The starting design is an 82-residue helical minibinder that rests mainly with its second and third helices against the target, a four helix bundle protein from the PVC group.

Target sequence: MPENSKKYDLEERTFEFARDVRVFVRKLKKDIPNIEDSKQLVRASGSVGANYIEANEALSKKDFIMRIKICRKEAKESVFWLKLISAEDDSSLEKERQRLLQEGI

Starting design: GEEEEEEEEAEPLSKYSVEELKFILAMAKKIVERNAGRDESVAEQFRELQRMVLRILIRKASEAGDEEEAERFRRQLEEVDQ

Folding the sequences together gives this model.
């Protein structure tokens, strides 16, 4: 595929981000803070992908811009929740948390 | 608010990074390609979005002193009008 493979793959990347978030969340210790923060992370990360899909299907530039703004906001929110979540002392989970943080940015 | 609308075409987009603007430009190009010759109203709206984004990119490049980059965006803007 052409030179913009990262941009052309963004639909796939947003889906993978949401999926990887869900895999990460399933591995977390289920204490009250992690449960509550994970609910927010799962919602926000899925919303990134959903609004990207809506933007790609937009029938007006105004609707497109609105969807892009929501994607940007939800990605920032996902990063916020990832920063709050504790991966305990499990270094492989902490590495995955850091990878997800970088991808959300 | 649902509005967060840009009463003017450039204001909310000018807050975006160059990377984000290039991404928006690429999406707009794809939407135009998909709709040109089929739903020309949609295609024209997204050509206008390309123009808006390109003008912002030209301005940002000129303000940074990168006239080569600004010229590349100007050429792309001409291509939209074709």
């Amino acid at each position: 595929m052409p030179e913009n493979s990262k941009k052309y793959d963004l639909e796939e990347r947003t889906f993978e981000f949401a999926r990887d978030v869900r895999v990460f969340v399933r591995k977390l210790k289920k204490d009250i803070p992690n449960i509550e923060d994970s609910k927010q992370l799962v919602r926000a990360s899925g919303s990134v992908g959903a609004n990207y899909i809506e933007a790609n299907e937009a029938l007006s530039k105004k609707d497109f811009i609105m969807r892009i703004k929501i994607c940007r906001k939800e990605a920032k929110e996902s990063v916020f929740w990832l920063k709050l979540i504790s991966a305990e002392d499990d270094s492989s989970l902490e590495k995955e948390r850091q990878r997800l943080l970088q991808e959300g940015i | 608010g649902e509005e967060e609308e840009e009463e003017e075409e450039a204001e909310p987009l000018s807050k975006y990074s160059v990377e984000e603007l290039k991404f928006i430009l690429a999406m707009a190009k794809k939407i135009v390609e998909r709709n040109a010759g089929r739903d020309e109203s949609v295609a024209e709206q997204f050509r206008e979005l390309q123009r808006m984004v390109l003008r912002i990119l030209i301005r940002k490049a000129s303000e940074a002193g990168d006239e080569e980059e600004a010229e590349r965006f100007r050429r792309q803007l001409e291509e939209v009008d074709q």

The binder's Ile24, Met27, Ile31, Phe46 and Leu49 gather around the target's Phe64. To one side, binder Tyr16 lies against target Ile68 and Arg72; to the other, binder Val42 and Gln45 meet the target loop at Leu59 and Ser60. The structures and binding effects described here come from a prediction model, so they are informed guesses rather than measurements.

## Candidate 1: positions 4, 5 and 31

Mutating Glu4 to Asp, Glu5 to Phe and Ile31 to Tyr is predicted to weaken binding. Only Ile31 had a steady contact, against the target's Asn56 and Phe64. A bulky ring may fit poorly there, but the model cannot place this candidate reliably enough to tell.

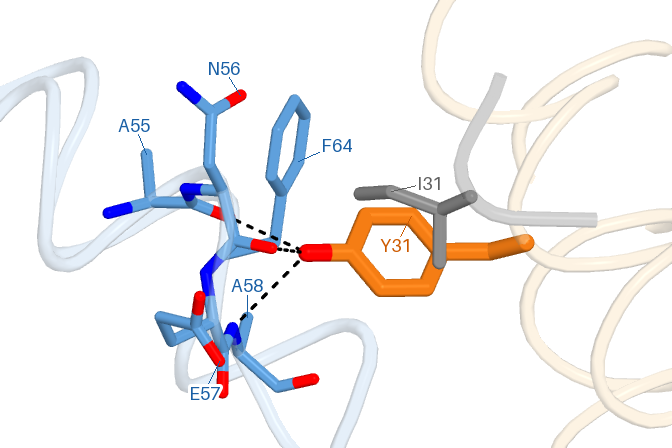
Ile31 to Tyr near target Asn56 and Phe64, with the old side chain gray, the new one orange and target residues blue. The close-ups each come from a single predicted structure, whose polar contacts are dashed; some don't hold up in repeat predictions, and the text doesn't count them.

## Candidate 2: positions 10, 11, 23 and 31

With Ala10 to Glu, Glu11 to Ala, Phe23 to Gly and Ile31 to Lys, predicted affinity is about unchanged. Gly23 gives up the ring's packing on target Leu10 and Tyr52. Lys31 leaves target Phe64 but hydrogen bonds to the backbone of Asn56 and Ala58, so gains and losses may cancel. The starting design stays.

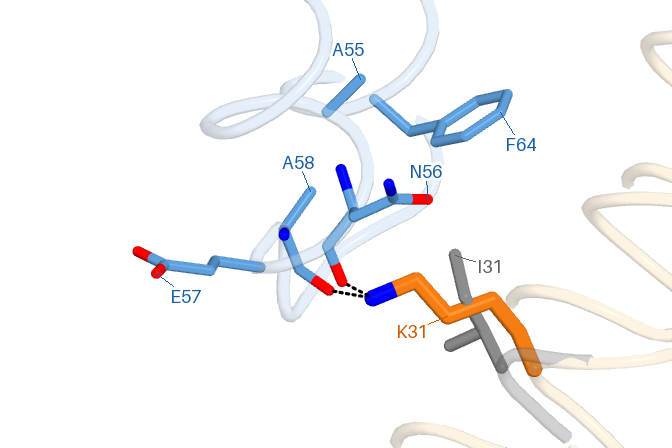
Ile31 to Lys beside target Asn56, Ala58 and Phe64.

## Candidate 3: position 16

Tyr16 to His ranks about the same and is not kept. The smaller ring loses the target's Ile68 but still lies against Arg72, which suggests that the latter contact matters more.

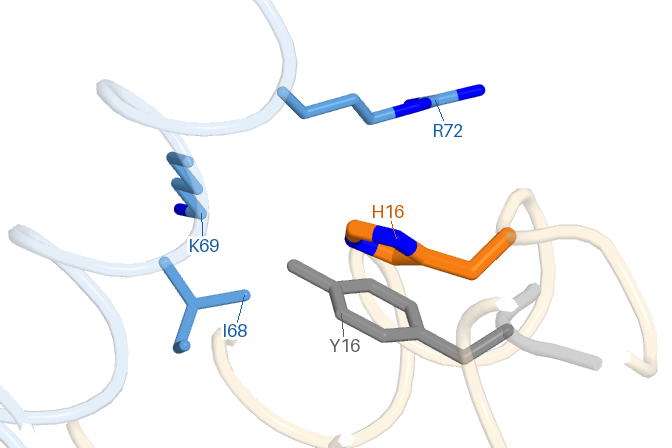
Tyr16 to His beside target Ile68 and Arg72.

## Candidate 4: positions 24, 27 and 46

Predicted affinity decreases with Ile24 to Gln, Met27 to Ile and Phe46 to Val. All three original side chains touched the target's Phe64, and Met27 also reached Tyr52, Ala55, Asn56 and Ile68. No dependable pose emerges, but a polar group and shorter, branched side chains plausibly cover this surface less well.

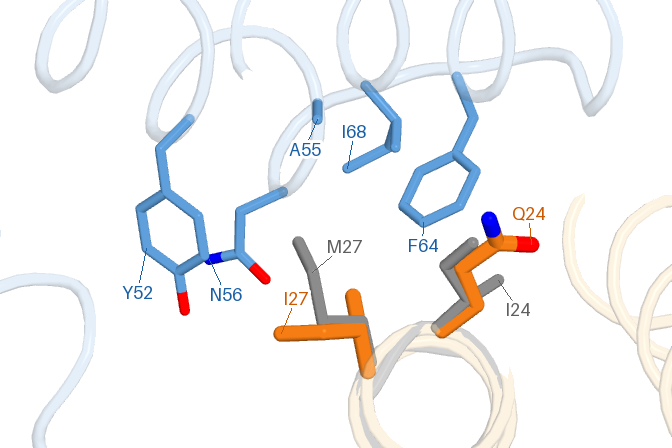
Met27 to Ile and Ile24 to Gln, laid onto the earlier pose, near target Tyr52, Phe64 and Ile68.

## Candidate 5: positions 23, 30, 46 and 48

The combination of Phe23 to Met, Lys30 to Tyr, Phe46 to Tyr and Glu48 to Tyr ranks worse. Phe46 sat against the target's Ala58, Ser60, Lys61 and Phe64, where an added hydroxyl might be hard to accommodate. The new pose is uncertain, and any of the mutations could be responsible.

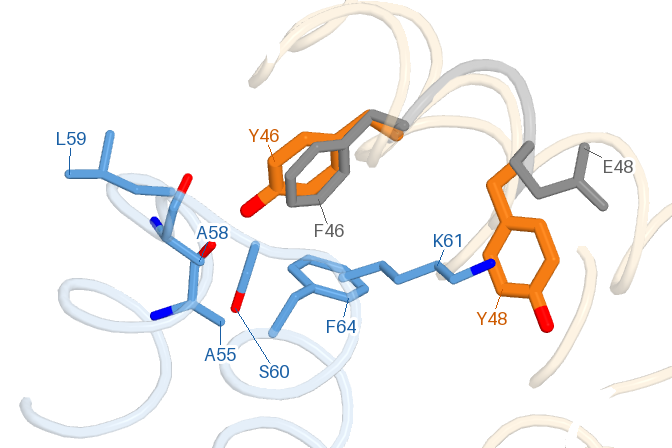
Phe46 to Tyr and Glu48 to Tyr, laid onto the earlier pose, near target Ser60, Lys61 and Phe64.

## Candidate 6: positions 23, 26, 46 and 49

Together, Phe23 to Gly, Ala26 to Ile, Phe46 to Met and Leu49 to Val are predicted to strengthen binding. Ile26 and the unchanged Lys22 now pack on the target's Tyr8, which Gly23 only grazes. Met46 keeps target Phe64 while releasing its other partners, Val49 trades Ile65 for Lys61 and also keeps Phe64, and binder Met27 leaves Ile68.

Removing the ring at 23 may let helix 2 settle against target Tyr8, though no single mutation can take the credit. This becomes the best design so far.

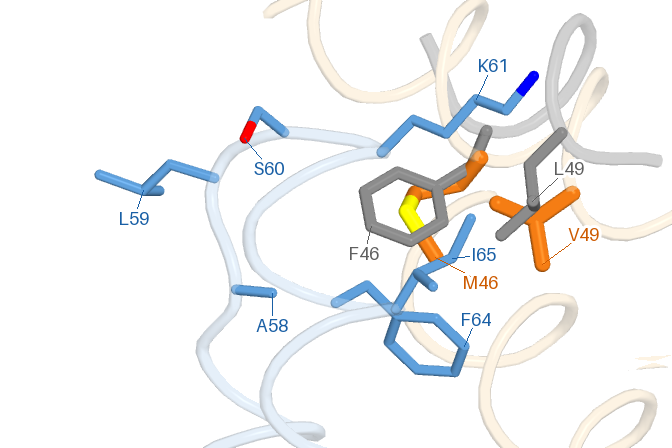
Phe46 to Met and Leu49 to Val beside target Lys61, Phe64 and Ile65.

## Candidate 7: position 16

Tyr16 to Asp is predicted to diminish binding sharply. The tyrosine packed on the target's Ile68 and Arg72 and hydrogen bonded to the Ile68 backbone; with aspartate, the model finds no convincing pose. A negative charge might seem to suit arginine, but this site apparently prefers the broad surface of a ring.

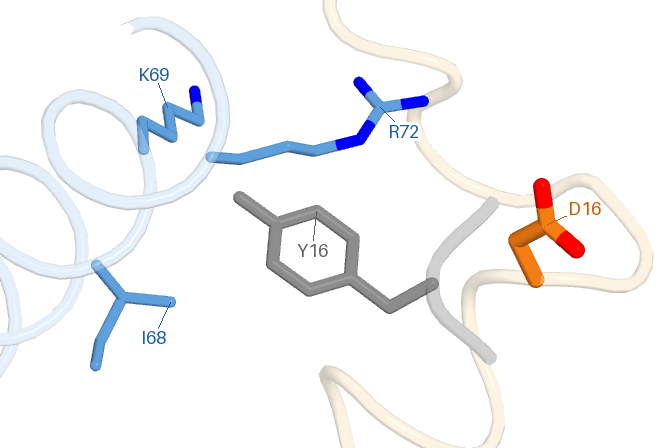
Tyr16 to Asp, laid onto the earlier pose, near target Ile68 and Arg72.

## Candidate 8: positions 16, 17 and 49

Tyr16 to Asp, Ser17 to Pro and Val49 to Ala rank far worse, with no reliable placement. Alanine offers less surface to the target's Lys61 and Phe64 than valine did. However, Asp16 alone already causes a large predicted loss, so we learn little about the other mutations.

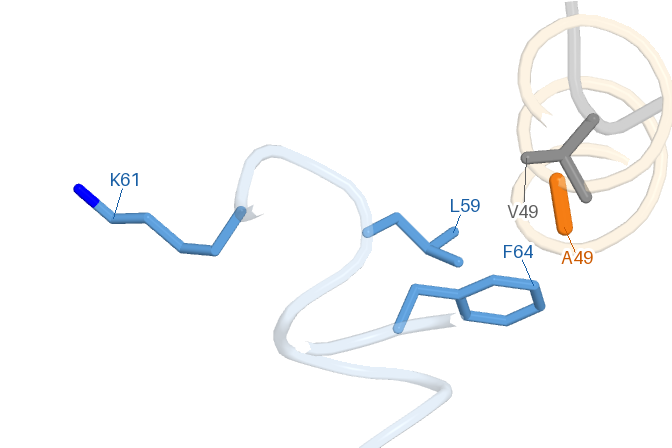
Val49 to Ala near target Lys61 and Phe64.

## Candidate 9: position 20

Predicted affinity increases with Glu20 to Thr. The glutamate, which began in a salt bridge with target Arg72, by now only brushes Leu10, and threonine lightly touches Leu10 and Tyr52. These faint contacts do not explain the gain, although removing a charge beside a nonpolar patch may help. Thr20 joins the best design so far.

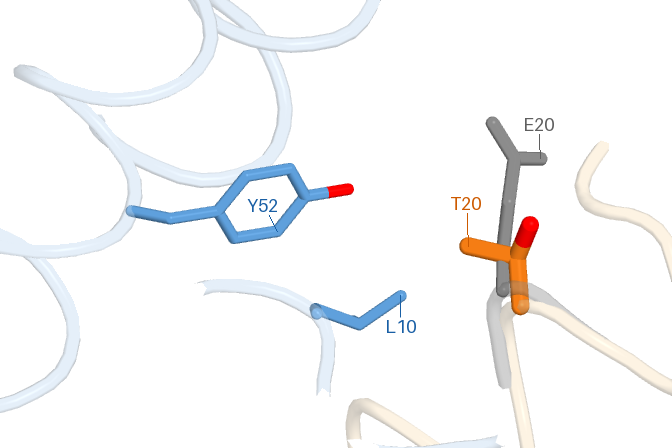
Glu20 to Thr near target Leu10 and Tyr52.

## Candidate 10: position 46

Met46 to Ser is predicted to weaken binding greatly. Methionine packed on the target's Phe64, and without it the complex has no trustworthy pose. A short, polar serine probably leaves a gap beside that ring.

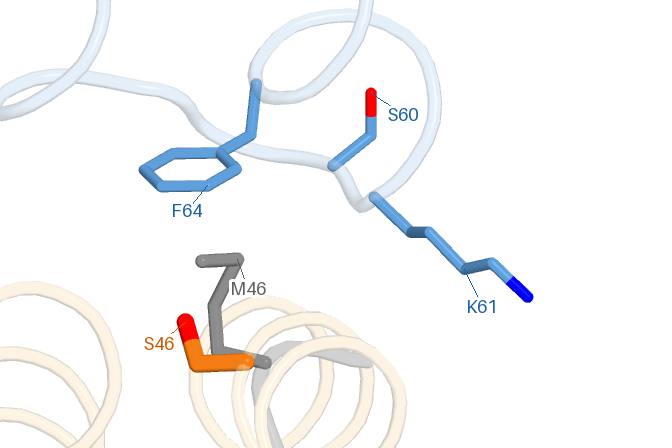
Met46 to Ser, laid onto the earlier pose, near target Lys61 and Phe64.

## Candidate 11: position 26

Ile26 to Lys ranks worse. Isoleucine rested on the target's Tyr8, whereas lysine only skims Tyr8 and Ser5. A compact hydrophobic side chain seems to cover this ring better than a flexible, charged one.

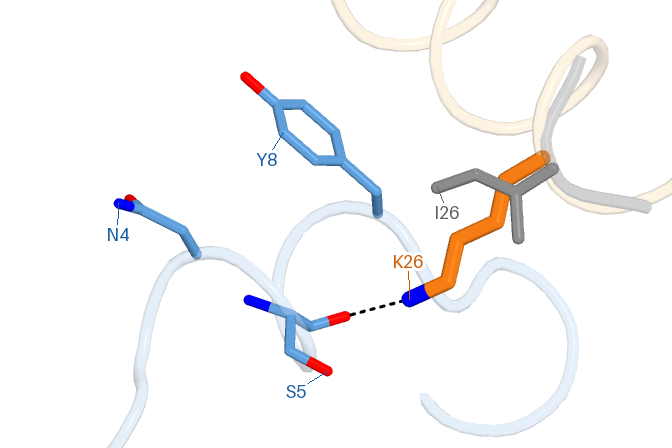
Ile26 to Lys beside target Ser5 and Tyr8.

## Candidate 12: positions 27, 28 and 45

With Met27 to His, Ala28 to Val and Gln45 to His, predicted affinity decreases steeply. Met27 spanned the target's Leu10, Tyr52, Ala55, Asn56 and Phe64, while Gln45 hydrogen bonded to the Lys61 backbone. Rigid histidine rings may reproduce neither role, but the pose is too uncertain to assign blame.

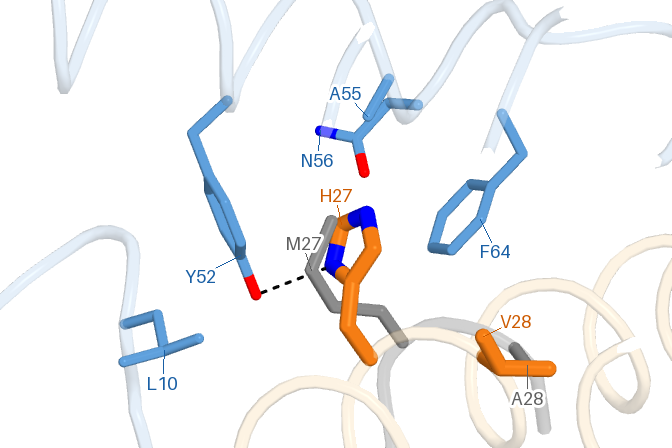
Met27 to His and Ala28 to Val near target Tyr52, Asn56 and Phe64.

## Candidate 13: positions 23, 31 and 48

Gly23 to Ser, Ile31 to Leu and Glu48 to Arg are predicted to diminish binding severely, and no clear pose is found. Serine could crowd the target's Tyr8 and Leu10, leucine changes the shape presented to Asn56 and Phe64, and arginine could repel Lys61, which Glu48 touched. These possibilities cannot be separated.

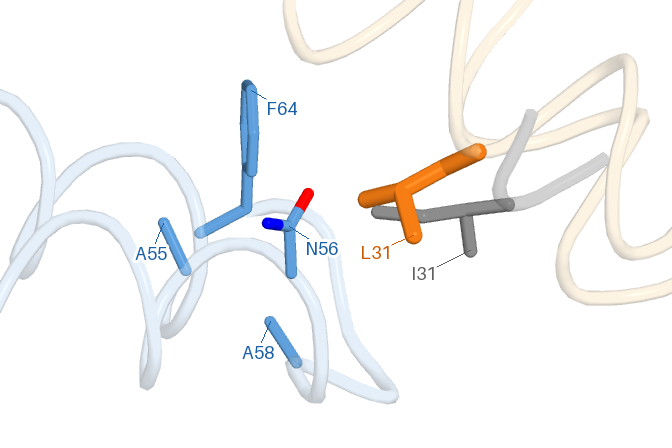
Ile31 to Leu near target Asn56 and Phe64.

## Candidate 14: positions 12, 16 and 31

Pro12 to Ile, Tyr16 to His and Ile31 to Gln are predicted to boost binding. Ile12 touches target Lys69 as well as Ile65, and His16 packs on Ile68 and Arg72, though without tyrosine's hydrogen bond. Gln31 gives up target Phe64, stays on Asn56 and hydrogen bonds to the Ala55 backbone.

The binder's Glu9 also gains a salt bridge with target Lys61 and packs on Ile65, while Met46 reaches Ser60. His16 made little difference alone in the starting design, so closer engagement of helix 1 or the new hydrogen bond may explain the gain. All three mutations carry forward.

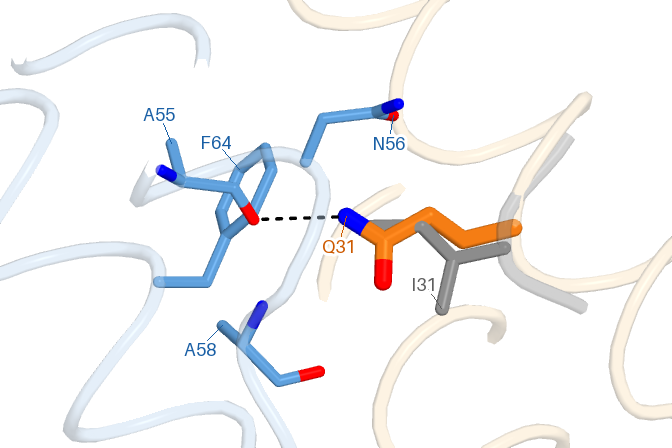
Ile31 to Gln beside target Ala55, Asn56 and Phe64.

## Candidate 15: positions 5, 12, 13 and 19

Glu5 to Thr, Ile12 to Ala, Leu13 to Gln and Glu19 to Asp rank far worse. Ala12 loses the target's Ile65 and Lys69, and Gln13 sets a polar group against Ile65. Asp19 forms a salt bridge with target Lys7 instead of Arg13, and binder Glu9 switches from Lys61 to Lys69. Thinner hydrophobic cover on Ile65 and the shifted charge pairs may both contribute.

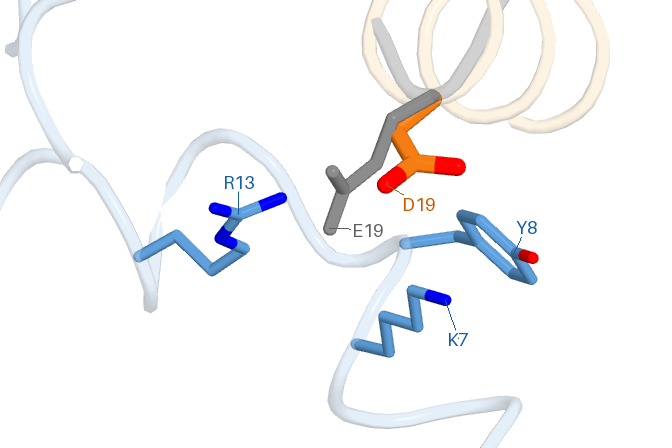
Glu19 to Asp beside target Lys7, Tyr8 and Arg13.

## Candidate 16: position 22

Lys22 to Val leaves predicted affinity essentially level. Both side chains pack on the target's Tyr8, suggesting that lysine contributes through its hydrocarbon stem more than its charge. Lys22 stays.

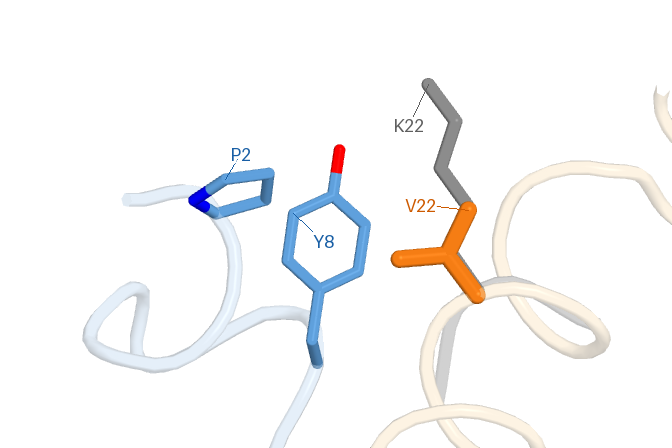
Lys22 to Val near target Pro2 and Tyr8.

## Candidate 17: positions 9, 15 and 16

Predicted affinity decreases with Glu9 to Asp, Lys15 to Arg and His16 to Leu. The shorter Asp9 pairs with target Lys69 instead of Lys61, and Arg15 brings its positive charge close to target Arg72. Leu16 keeps Arg72 but loses Ile68. Binder Ile12 also slips off Ile65, and new contacts from Leu13 and Glu19 apparently do not compensate.

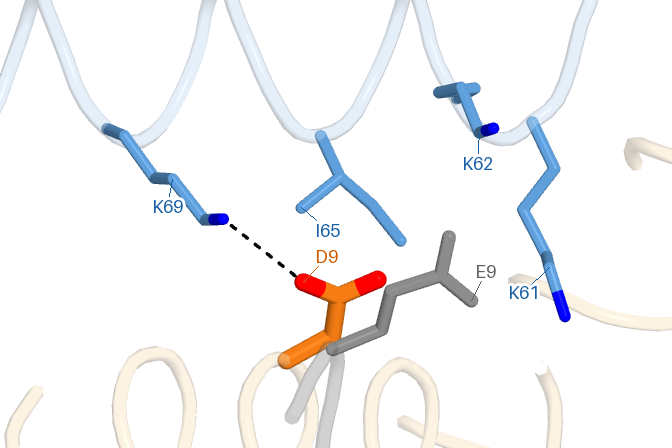
Glu9 to Asp near target Lys61, Ile65 and Lys69.

## Candidate 18: positions 31, 49 and 52

Gln31 to Lys, Val49 to Ala and Met52 to Ile rank about the same and are not kept. Lys31 hydrogen bonds to the target backbone at Asn56 and Ala58 instead of Ala55, and touches Phe64. Ala49 keeps Phe64 but loses Lys61, and Ile52 leaves Ile65. Binder Ala28 and Met46 pick up target Phe64 and Lys61 respectively, perhaps offsetting those losses.

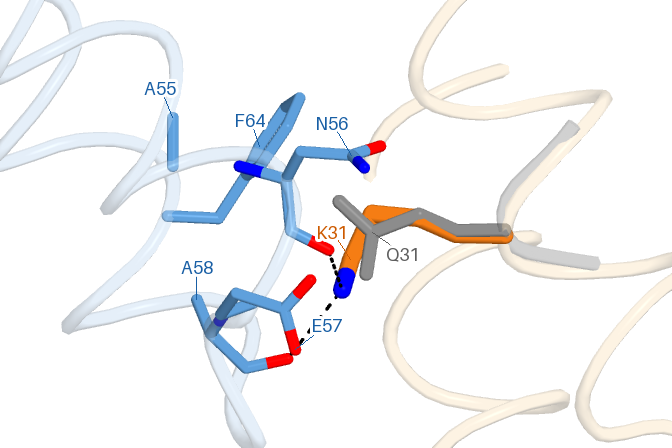
Gln31 to Lys beside target Ala55, Asn56, Ala58 and Phe64.

## What the target wants

The overall best is candidate 14, which carries the mutations of candidates 6 and 9 along with its own. It ranks far better than the starting design, and its interface is predicted with confidence.

Final design: GEEEEEEEEAEILSKHSVETLKGILIMAKKQVERNAGRDESVAEQMREVQRMVLRILIRKASEAGDEEEAERFRRQLEEVDQ

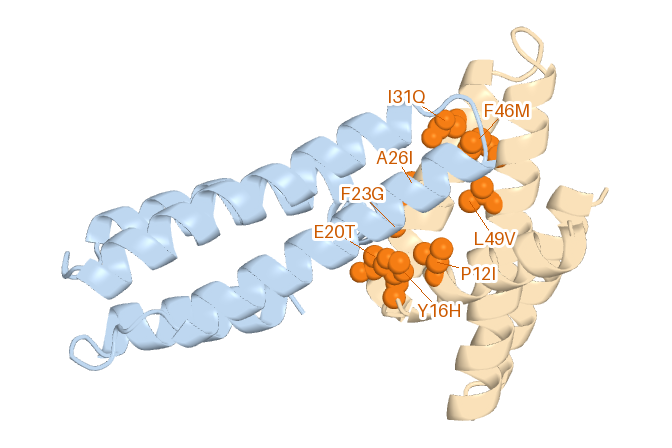
The whole final complex, with the target pale blue, the binder pale orange and side chains that differ from the start as orange spheres.

The predictions favor hydrophobic cover around the target's Phe64, supplied by binder Ile24, Met27, Met46 and Val49. Position 46 appears to need a sizeable nonpolar side chain, while 49 can be small. At the rim, they favor a long hydrogen bond donor at binder position 31, Gln or Lys, which can reach the target backbone between Ala55 and Ala58. Binder Arg34 and Gln45 add backbone hydrogen bonds nearby.

On the flanks, the predictions favor a ring at binder position 16 against target Arg72, and a hydrophobic residue at 26 against target Tyr8, with Gly23 and Thr20 nearby. The best design also covers target Ile65 with Ile12 and Leu13, and uses the reach of Glu9 and Glu19 to pair with target Lys61 and Arg13.

The clearest things to avoid, each predicted to be harmful on its own, are Asp at binder position 16, Ser at 46 and Lys at 26. With less certainty, since these changes came in groups, the predictions also discourage replacing Met27, trimming Ile12, shortening those glutamates and placing arginine beside the target's Lys61 or Arg72.